Researcher: The target is the DsrE-like protein from Caminibacter mediatlanticus: MKFLFIFNHQPYDGSDLTWNGLRLAKNLHNRGHDVRIFLISDSIDLARDCIKKPENYDNDLVAMLKEMYNNGVKLKVCGICQARCGIYKNEPYFDEKIKATMNDLANWCEEADKIITF

The starting nanobody, numbered sequentially along its chain, is: QVQLQESGGGLVQPGGSLRLSCAASGFTSSTYLIGWFRQAPGKEREFVAASYWGSGSTNYADSVKGRFTISTDNAKNTVYLQMNSLNSGDTAVYYCAADNGYTGNYDSEKIYDYWGQGTQVTVSS

Structure prediction before any mutation:
Amino acid sequence: MKFLFIFNHQPYDGSDLTWNGLRLAKNLHNRGHDVRIFLISDSIDLARDCIKKPENYDNDLVAMLKEMYNNGVKLKVCGICQARCGIYKNEPYFDEKIKATMNDLANWCEEADKIITF
Amino acid sequence: QVQLQESGGGLVQPGGSLRLSCAASGFTSSTYLIGWFRQAPGKEREFVAASYWGSGSTNYADSVKGRFTISTDNAKNTVYLQMNSLNSGDTAVYYCAADNGYTGNYDSEKIYDYWGQGTQVTVSS
Repeated sequence: MKFLFIFNHQPYDGSDLTWNGLRLAKNLHNRGHDVRIFLISDSIDLARDCIKKPENYDNDLVAMLKEMYNNGVKLKVCGICQARCGIYKNEPYFDEKIKATMNDLANWCEEADKIITF
Repeated sequence: QVQLQESGGGLVQPGGSLRLSCAASGFTSSTYLIGWFRQAPGKEREFVAASYWGSGSTNYADSVKGRFTISTDNAKNTVYLQMNSLNSGDTAVYYCAADNGYTGNYDSEKIYDYWGQGTQVTVSS
């Protein structure tokens, strides 16, 4: 099945939302599903080249995302949000090919069998 | 729906050149991952080259690097694979593939949702 994950929240916002979303996405990918991740709003900081795990967090969310990306999980990140969103405004993404538009999100929504937001 | 049709295959002598074409239709996004794969008789399908349509980024298998070039023509909705200095190891059915997603694992055939029917390339000794 095609699973679309839409992430909205700052990755290190004091909650486990991003970590649980990534854990579920990884589990579904390991079951052989086509897993797609779209980062929008403040969640786009997860894709910034400069981000690092704060000392008070146990899980390296960046390493989790990159591992999945390099093992067949597909990733798109809102391009307009790069300047507008998160705390690292204008910082580059780790891969410029992942920049995407609202049209790209809409197309992924239409292709998906399941849509899950975090 | 995305449809892909390869053409340009044929018989060529060692050291010769061919250009394969992949006519694409039904793209709904501004960019697509486009790949070329090939399968020799009795072997598994293997990665040849990839391009991100719209960004121009390209990647090649080591066995074809320097000899093959992937390119695109947006006006014709066509992806090309220019194959130079062909040898008997290049004899295979060549497939064009596409996906509406980006992954660091572009050389895995499992990533690609859409496939052409293939075109035969034969390098005669």

Modeller: All structures and binding outcomes here are computed, not measured.

Researcher: What does Asn100Asp do in the binder's CDR3?

Modeller: It is predicted to boost binding. Asn100 hydrogen-bonds to the target's Lys76 and Glu111, whereas Asp100 forms a salt bridge with Lys76 and keeps a backbone hydrogen bond to Trp108. The charge pairing probably outweighs having Glu111 nearby and losing the bond from binder Ser29 to target Asn107. This becomes the incumbent.

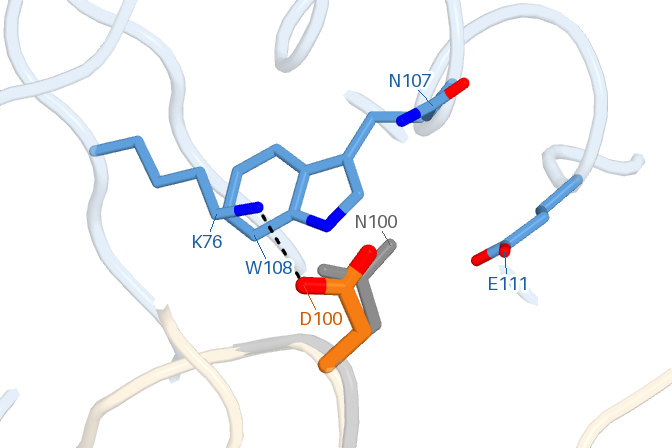
Asn100Asp beside target Lys76, Trp108 and Glu111, with the old side chain gray, the new one orange and target residues blue. Throughout, dashed lines are the polar contacts of just the one model drawn; the text follows the consensus of the predictions, so the two can differ.

Researcher: And adding Tyr52His + Gly104Pro?

Modeller: The modelled interface improves, and both carry forward. In CDR2, His52 rests against target Lys97 as the tyrosine did. In CDR3, Pro104 trades glycine's backbone hydrogen bond with target Tyr69 for packing against Tyr69 and Asn70, and may stiffen the loop. CDR1 also gains hydrogen bonds to target Asn103, Asp104 and Asn107. Neither mutation can be credited separately.

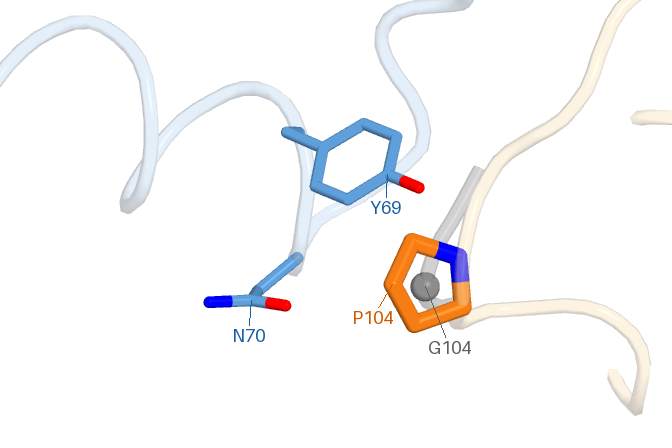
Gly104Pro with target Tyr69 and Asn70.

Researcher: What about Asp100Tyr?

Modeller: It is predicted to bind far worse. In the incumbent, Asp100 hydrogen-bonds through its backbone to target Lys76 and lies near Glu111. The variant has no reliable placement on the target, so I can only infer that a bulky ring suits this polar site poorly.

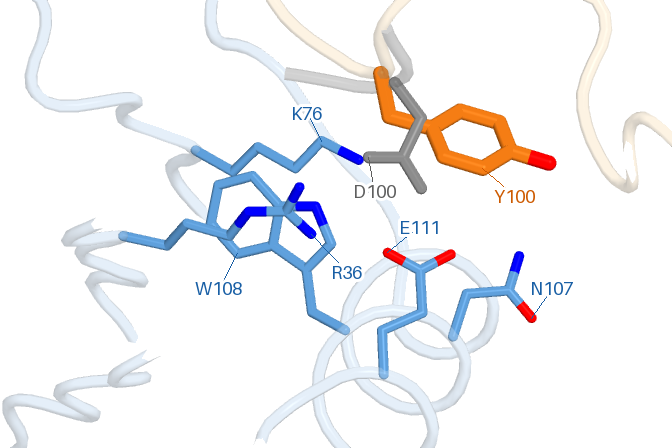
Asp100Tyr laid onto the earlier pose, with target Arg36, Lys76, Trp108 and Glu111.

Researcher: How does Ser57Gly fare in CDR2?

Modeller: The modelled interaction gets much weaker. Ser57 only grazes target Lys97, and glycine makes no lasting contact. So small a change in contacts doesn't explain the loss, though glycine might loosen the loop.

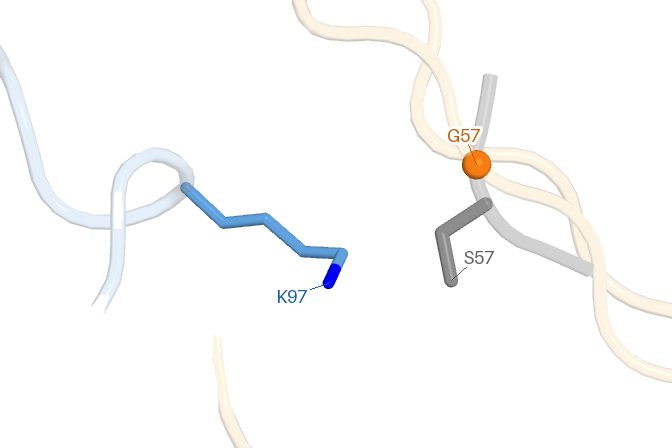
Ser57Gly with target Lys97.

Researcher: Suppose the next trial is Pro104Glu.

Modeller: That is predicted to destabilize the complex severely. Pro104 sits against Tyr69 and Asn70 on a target helix, while the glutamate variant finds no convincing pose. Since glycine and proline are both accommodated, a long, charged side chain may be the problem.

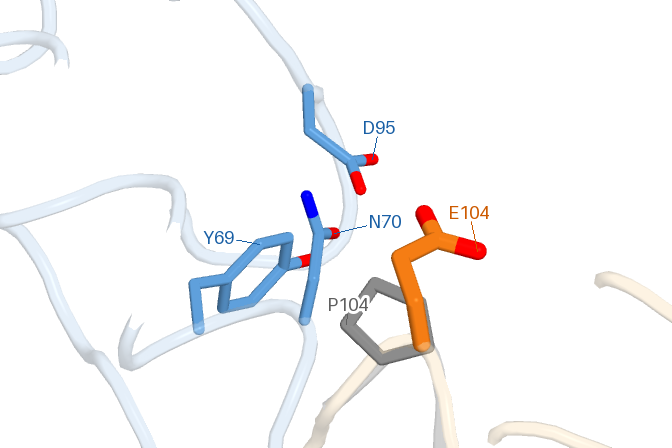
Pro104Glu with target Tyr69, Asn70 and Asp95.

Researcher: What happens with Tyr102Arg in CDR3?

Modeller: Binding is predicted to diminish sharply. The Tyr102 ring lies against target Tyr69 and Lys97, and with arginine the binder's position becomes uncertain. Losing aromatic packing while bringing a positive charge toward a lysine is a plausible cause.

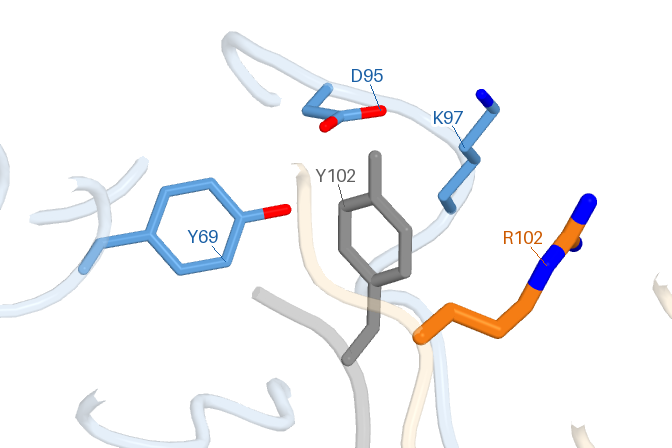
Tyr102Arg with target Tyr69, Asp95 and Lys97.

Researcher: And Asp99Lys + Thr103Tyr, both in CDR3?

Modeller: The modelled interface deteriorates badly, leaving no dependable pose. Asp99 forms salt bridges with target Arg36 and Lys74, which lysine would be expected to repel. Thr103 hydrogen-bonds to the backbone of target Tyr69 and fits against Gly72, where a ring may lack room. Either mutation could be responsible.

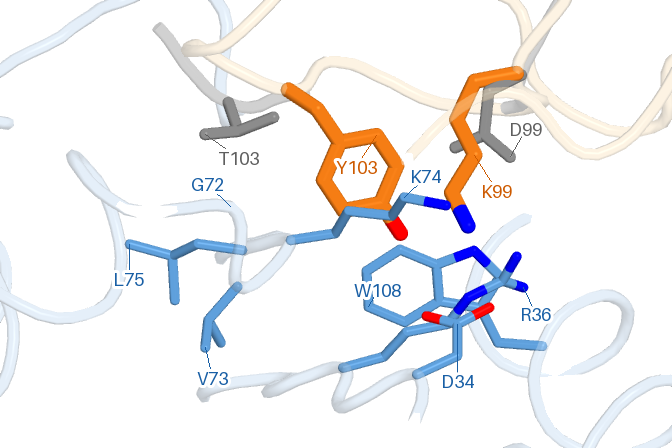
Asp99Lys + Thr103Tyr laid onto the earlier pose, with target Arg36, Gly72 and Lys74.

Researcher: What about Ser55Tyr + Asp100Tyr?

Modeller: The pair is predicted to bind much worse, with no settled arrangement on the target. Ser55 in CDR2 only brushes target Lys97, while Asp100 bonds through its backbone to Lys76. Asp100Tyr alone already causes a large loss, so we learn little about tyrosine at 55.

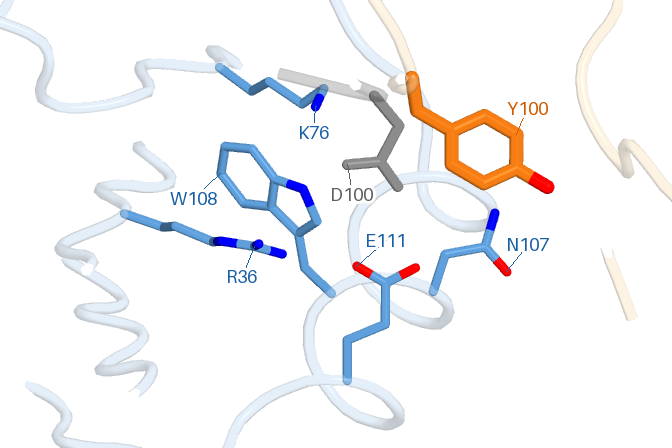
Asp100Tyr with target Arg36, Lys76, Trp108 and Glu111.

Researcher: In CDR1, what does Ser29Glu do?

Modeller: It is predicted to diminish binding greatly. Serine hydrogen-bonds to target Asn107. Glutamate just packs against that residue and gains a salt bridge with Lys76, but comes close to the target's Asp104 and Glu111. Repulsion and the lost hydrogen bond probably cost more than the bridge provides.

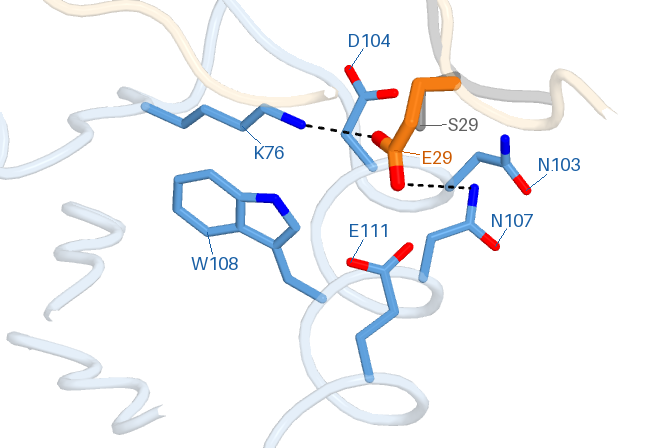
Ser29Glu with target Lys76, Asp104, Asn107 and Glu111.

Researcher: How about Asn105Arg in CDR3?

Modeller: The modelled interaction gets stronger. Asn105 packs against target Asn71 alone, whereas arginine spans Asn70, Asn71 and Gly72, where a helix runs into a loop. No salt bridge appears, so the gain likely comes from the long side chain covering more surface. This is the new incumbent.

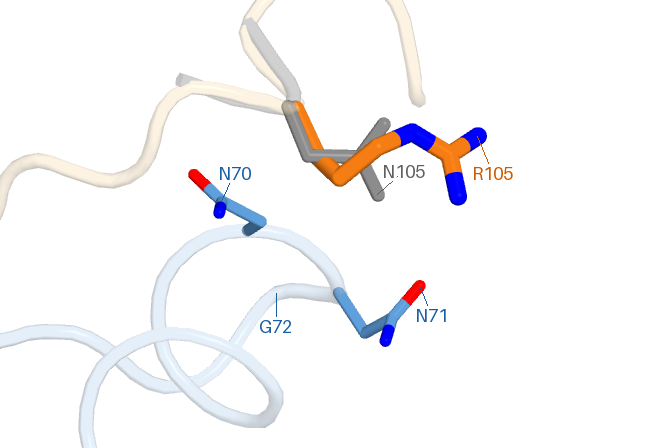
Asn105Arg with target Asn70, Asn71 and Gly72.

Researcher: What does Tyr102Leu do on that background?

Modeller: It is predicted to bind worse. Leucine preserves the backbone pairing with target Leu75 and the contact with Lys97, and picks up Ile98, while binder Ser55 now packs against Lys97. However, the packing against target Tyr69 is gone. Together with the arginine trial, this suggests the aromatic ring matters.

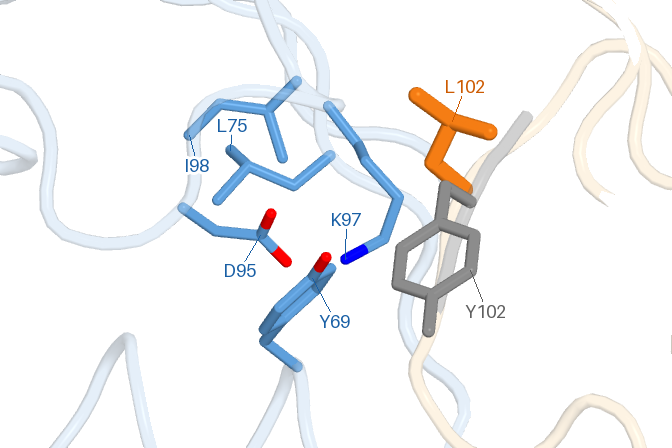
Tyr102Leu with target Tyr69, Leu75, Lys97 and Ile98.

Researcher: And Ser55Pro?

Modeller: The modelled interface deteriorates. Serine's faint contact with target Lys97 disappears, and proline makes no consistent contact of its own. That explains little, though proline may restrict the CDR2 backbone unfavorably.

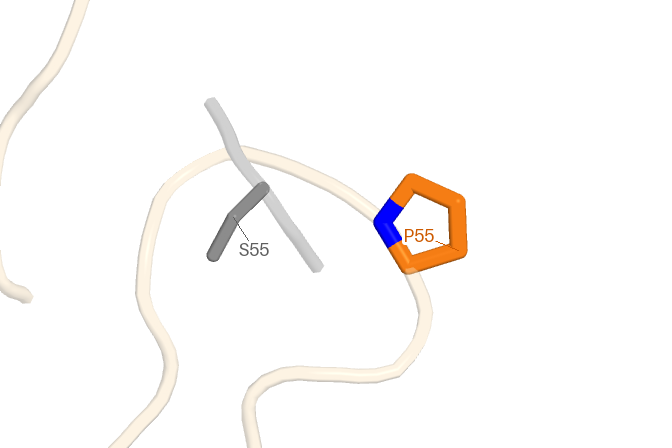
Ser55Pro, with the old binder laid onto the new pose and no target residue near enough to draw.

Researcher: What comes of Asp100Trp?

Modeller: It is predicted to destabilize the complex greatly, and the binder cannot be placed reliably. In the current incumbent, Asp100 forms a salt bridge with target Arg36 and hydrogen bonds with Trp108 and, through its backbone, Lys76. Asparagine and aspartate fit here while tyrosine and tryptophan fare badly, which points to a site for small polar groups.

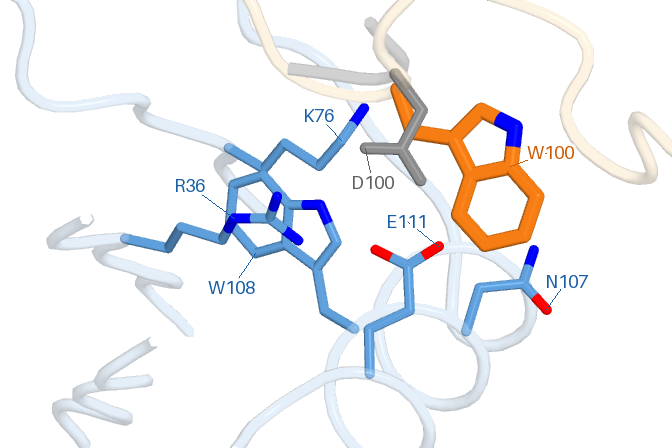
Asp100Trp with target Arg36, Lys76, Trp108 and Glu111.

Researcher: What about Tyr102Leu + Asp113Glu?

Modeller: The modelled interaction becomes far weaker. Leu102 keeps the backbone pairing with target Leu75 but loses the packing against both Tyr69 and Lys97. At the end of CDR3, Glu113 retains aspartate's salt bridges with target Lys2 and Arg36. The loss exceeds that of Tyr102Leu alone, so the longer acid seems to add a cost in this combination, although its own contacts don't show why.

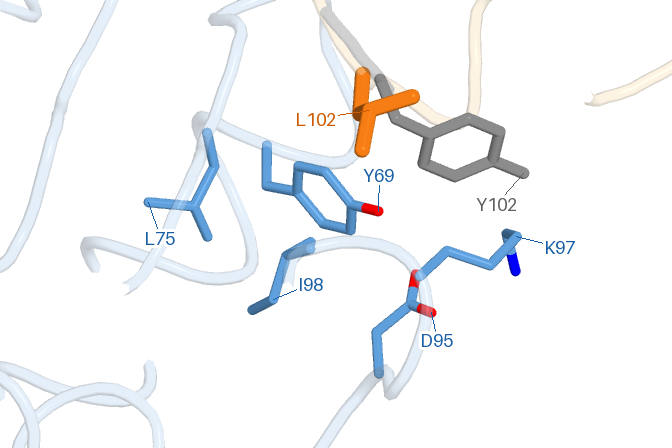
Tyr102Leu with target Tyr69, Leu75, Lys97 and Ile98.

Researcher: How does Arg105Thr compare?

Modeller: It is predicted to bind far worse. Arginine covers target Asn70, Asn71 and Gly72, and the threonine variant has no trustworthy pose. Shortness alone is an incomplete explanation, since asparagine is accommodated. Threonine's branching next to the backbone may also disturb the loop.

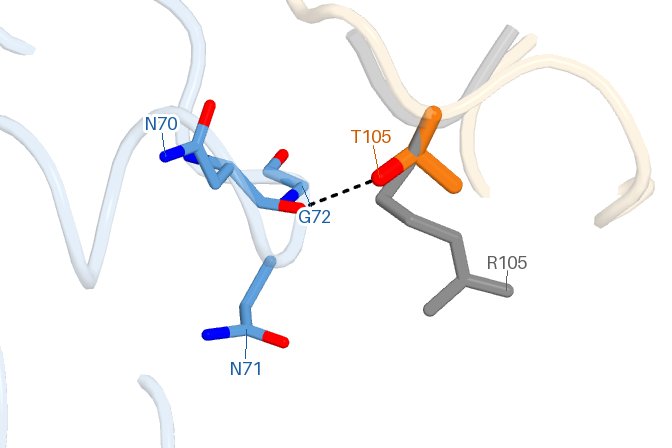
Arg105Thr with target Asn70, Asn71 and Gly72.

Researcher: And Gly101Glu in CDR3?

Modeller: Predicted binding diminishes steeply, with no well-defined pose. Gly101 makes only glancing contact with target Lys74, Lys76 and Trp108. Although those lysines could pair with an acid, there may be no room for a side chain, or the loop may need glycine's backbone freedom.

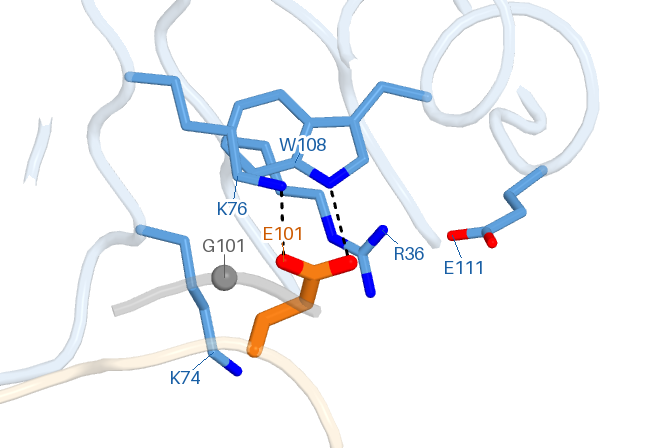
Gly101Glu with target Lys74, Lys76 and Trp108.

Researcher: Which design is best overall?

Modeller: The incumbent carrying Tyr52His + Asn100Asp + Gly104Pro + Asn105Arg. It is predicted to bind far better than the starting nanobody, and its interface is modelled with confidence.

Its sequence is: QVQLQESGGGLVQPGGSLRLSCAASGFTSSTYLIGWFRQAPGKEREFVAASHWGSGSTNYADSVKGRFTISTDNAKNTVYLQMNSLNSGDTAVYYCAADDGYTPRYDSEKIYDYWGQGTQVTVSS

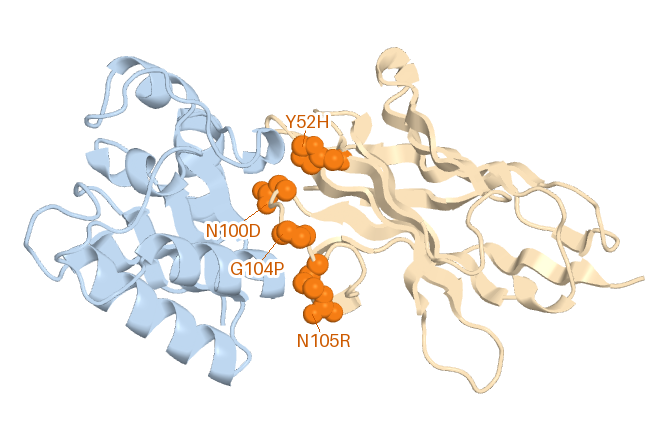
The final complex, with the target pale blue, the binder pale orange and the side chains that differ from the start as orange spheres.

Researcher: So what does this target want from a binder?

Modeller: The predictions favor an interface carried mainly by CDR3. Short acids at binder positions 99, 100 and 113 face the basic patch of target Lys2, Arg36, Lys74 and Lys76. Glycine suits 101, and tyrosine at 102 packs against target Tyr69 and Lys97 while its backbone pairs with Leu75. Binder Thr103, Pro104 and the long Arg105 cover the target from Tyr69 to Gly72, and Ile111 adds contacts with Gly72 and Lys74. In CDR1, small hydroxyl-bearing residues at 28 to 30 hydrogen-bond to the target helix bearing Asn103, Asp104 and Asn107. In CDR2, His52 rests on target Lys97, and the serines at 55 and 57 are best retained despite their light contact.

The predictions disfavor large rings at 100, arginine or leucine at 102, threonine at 105, proline at 55, glycine at 57, and glutamate at 29, 101 or 104. An added acid is favored where it fits compactly against the basic patch, but not where it approaches both Asp104 and Glu111 on the target.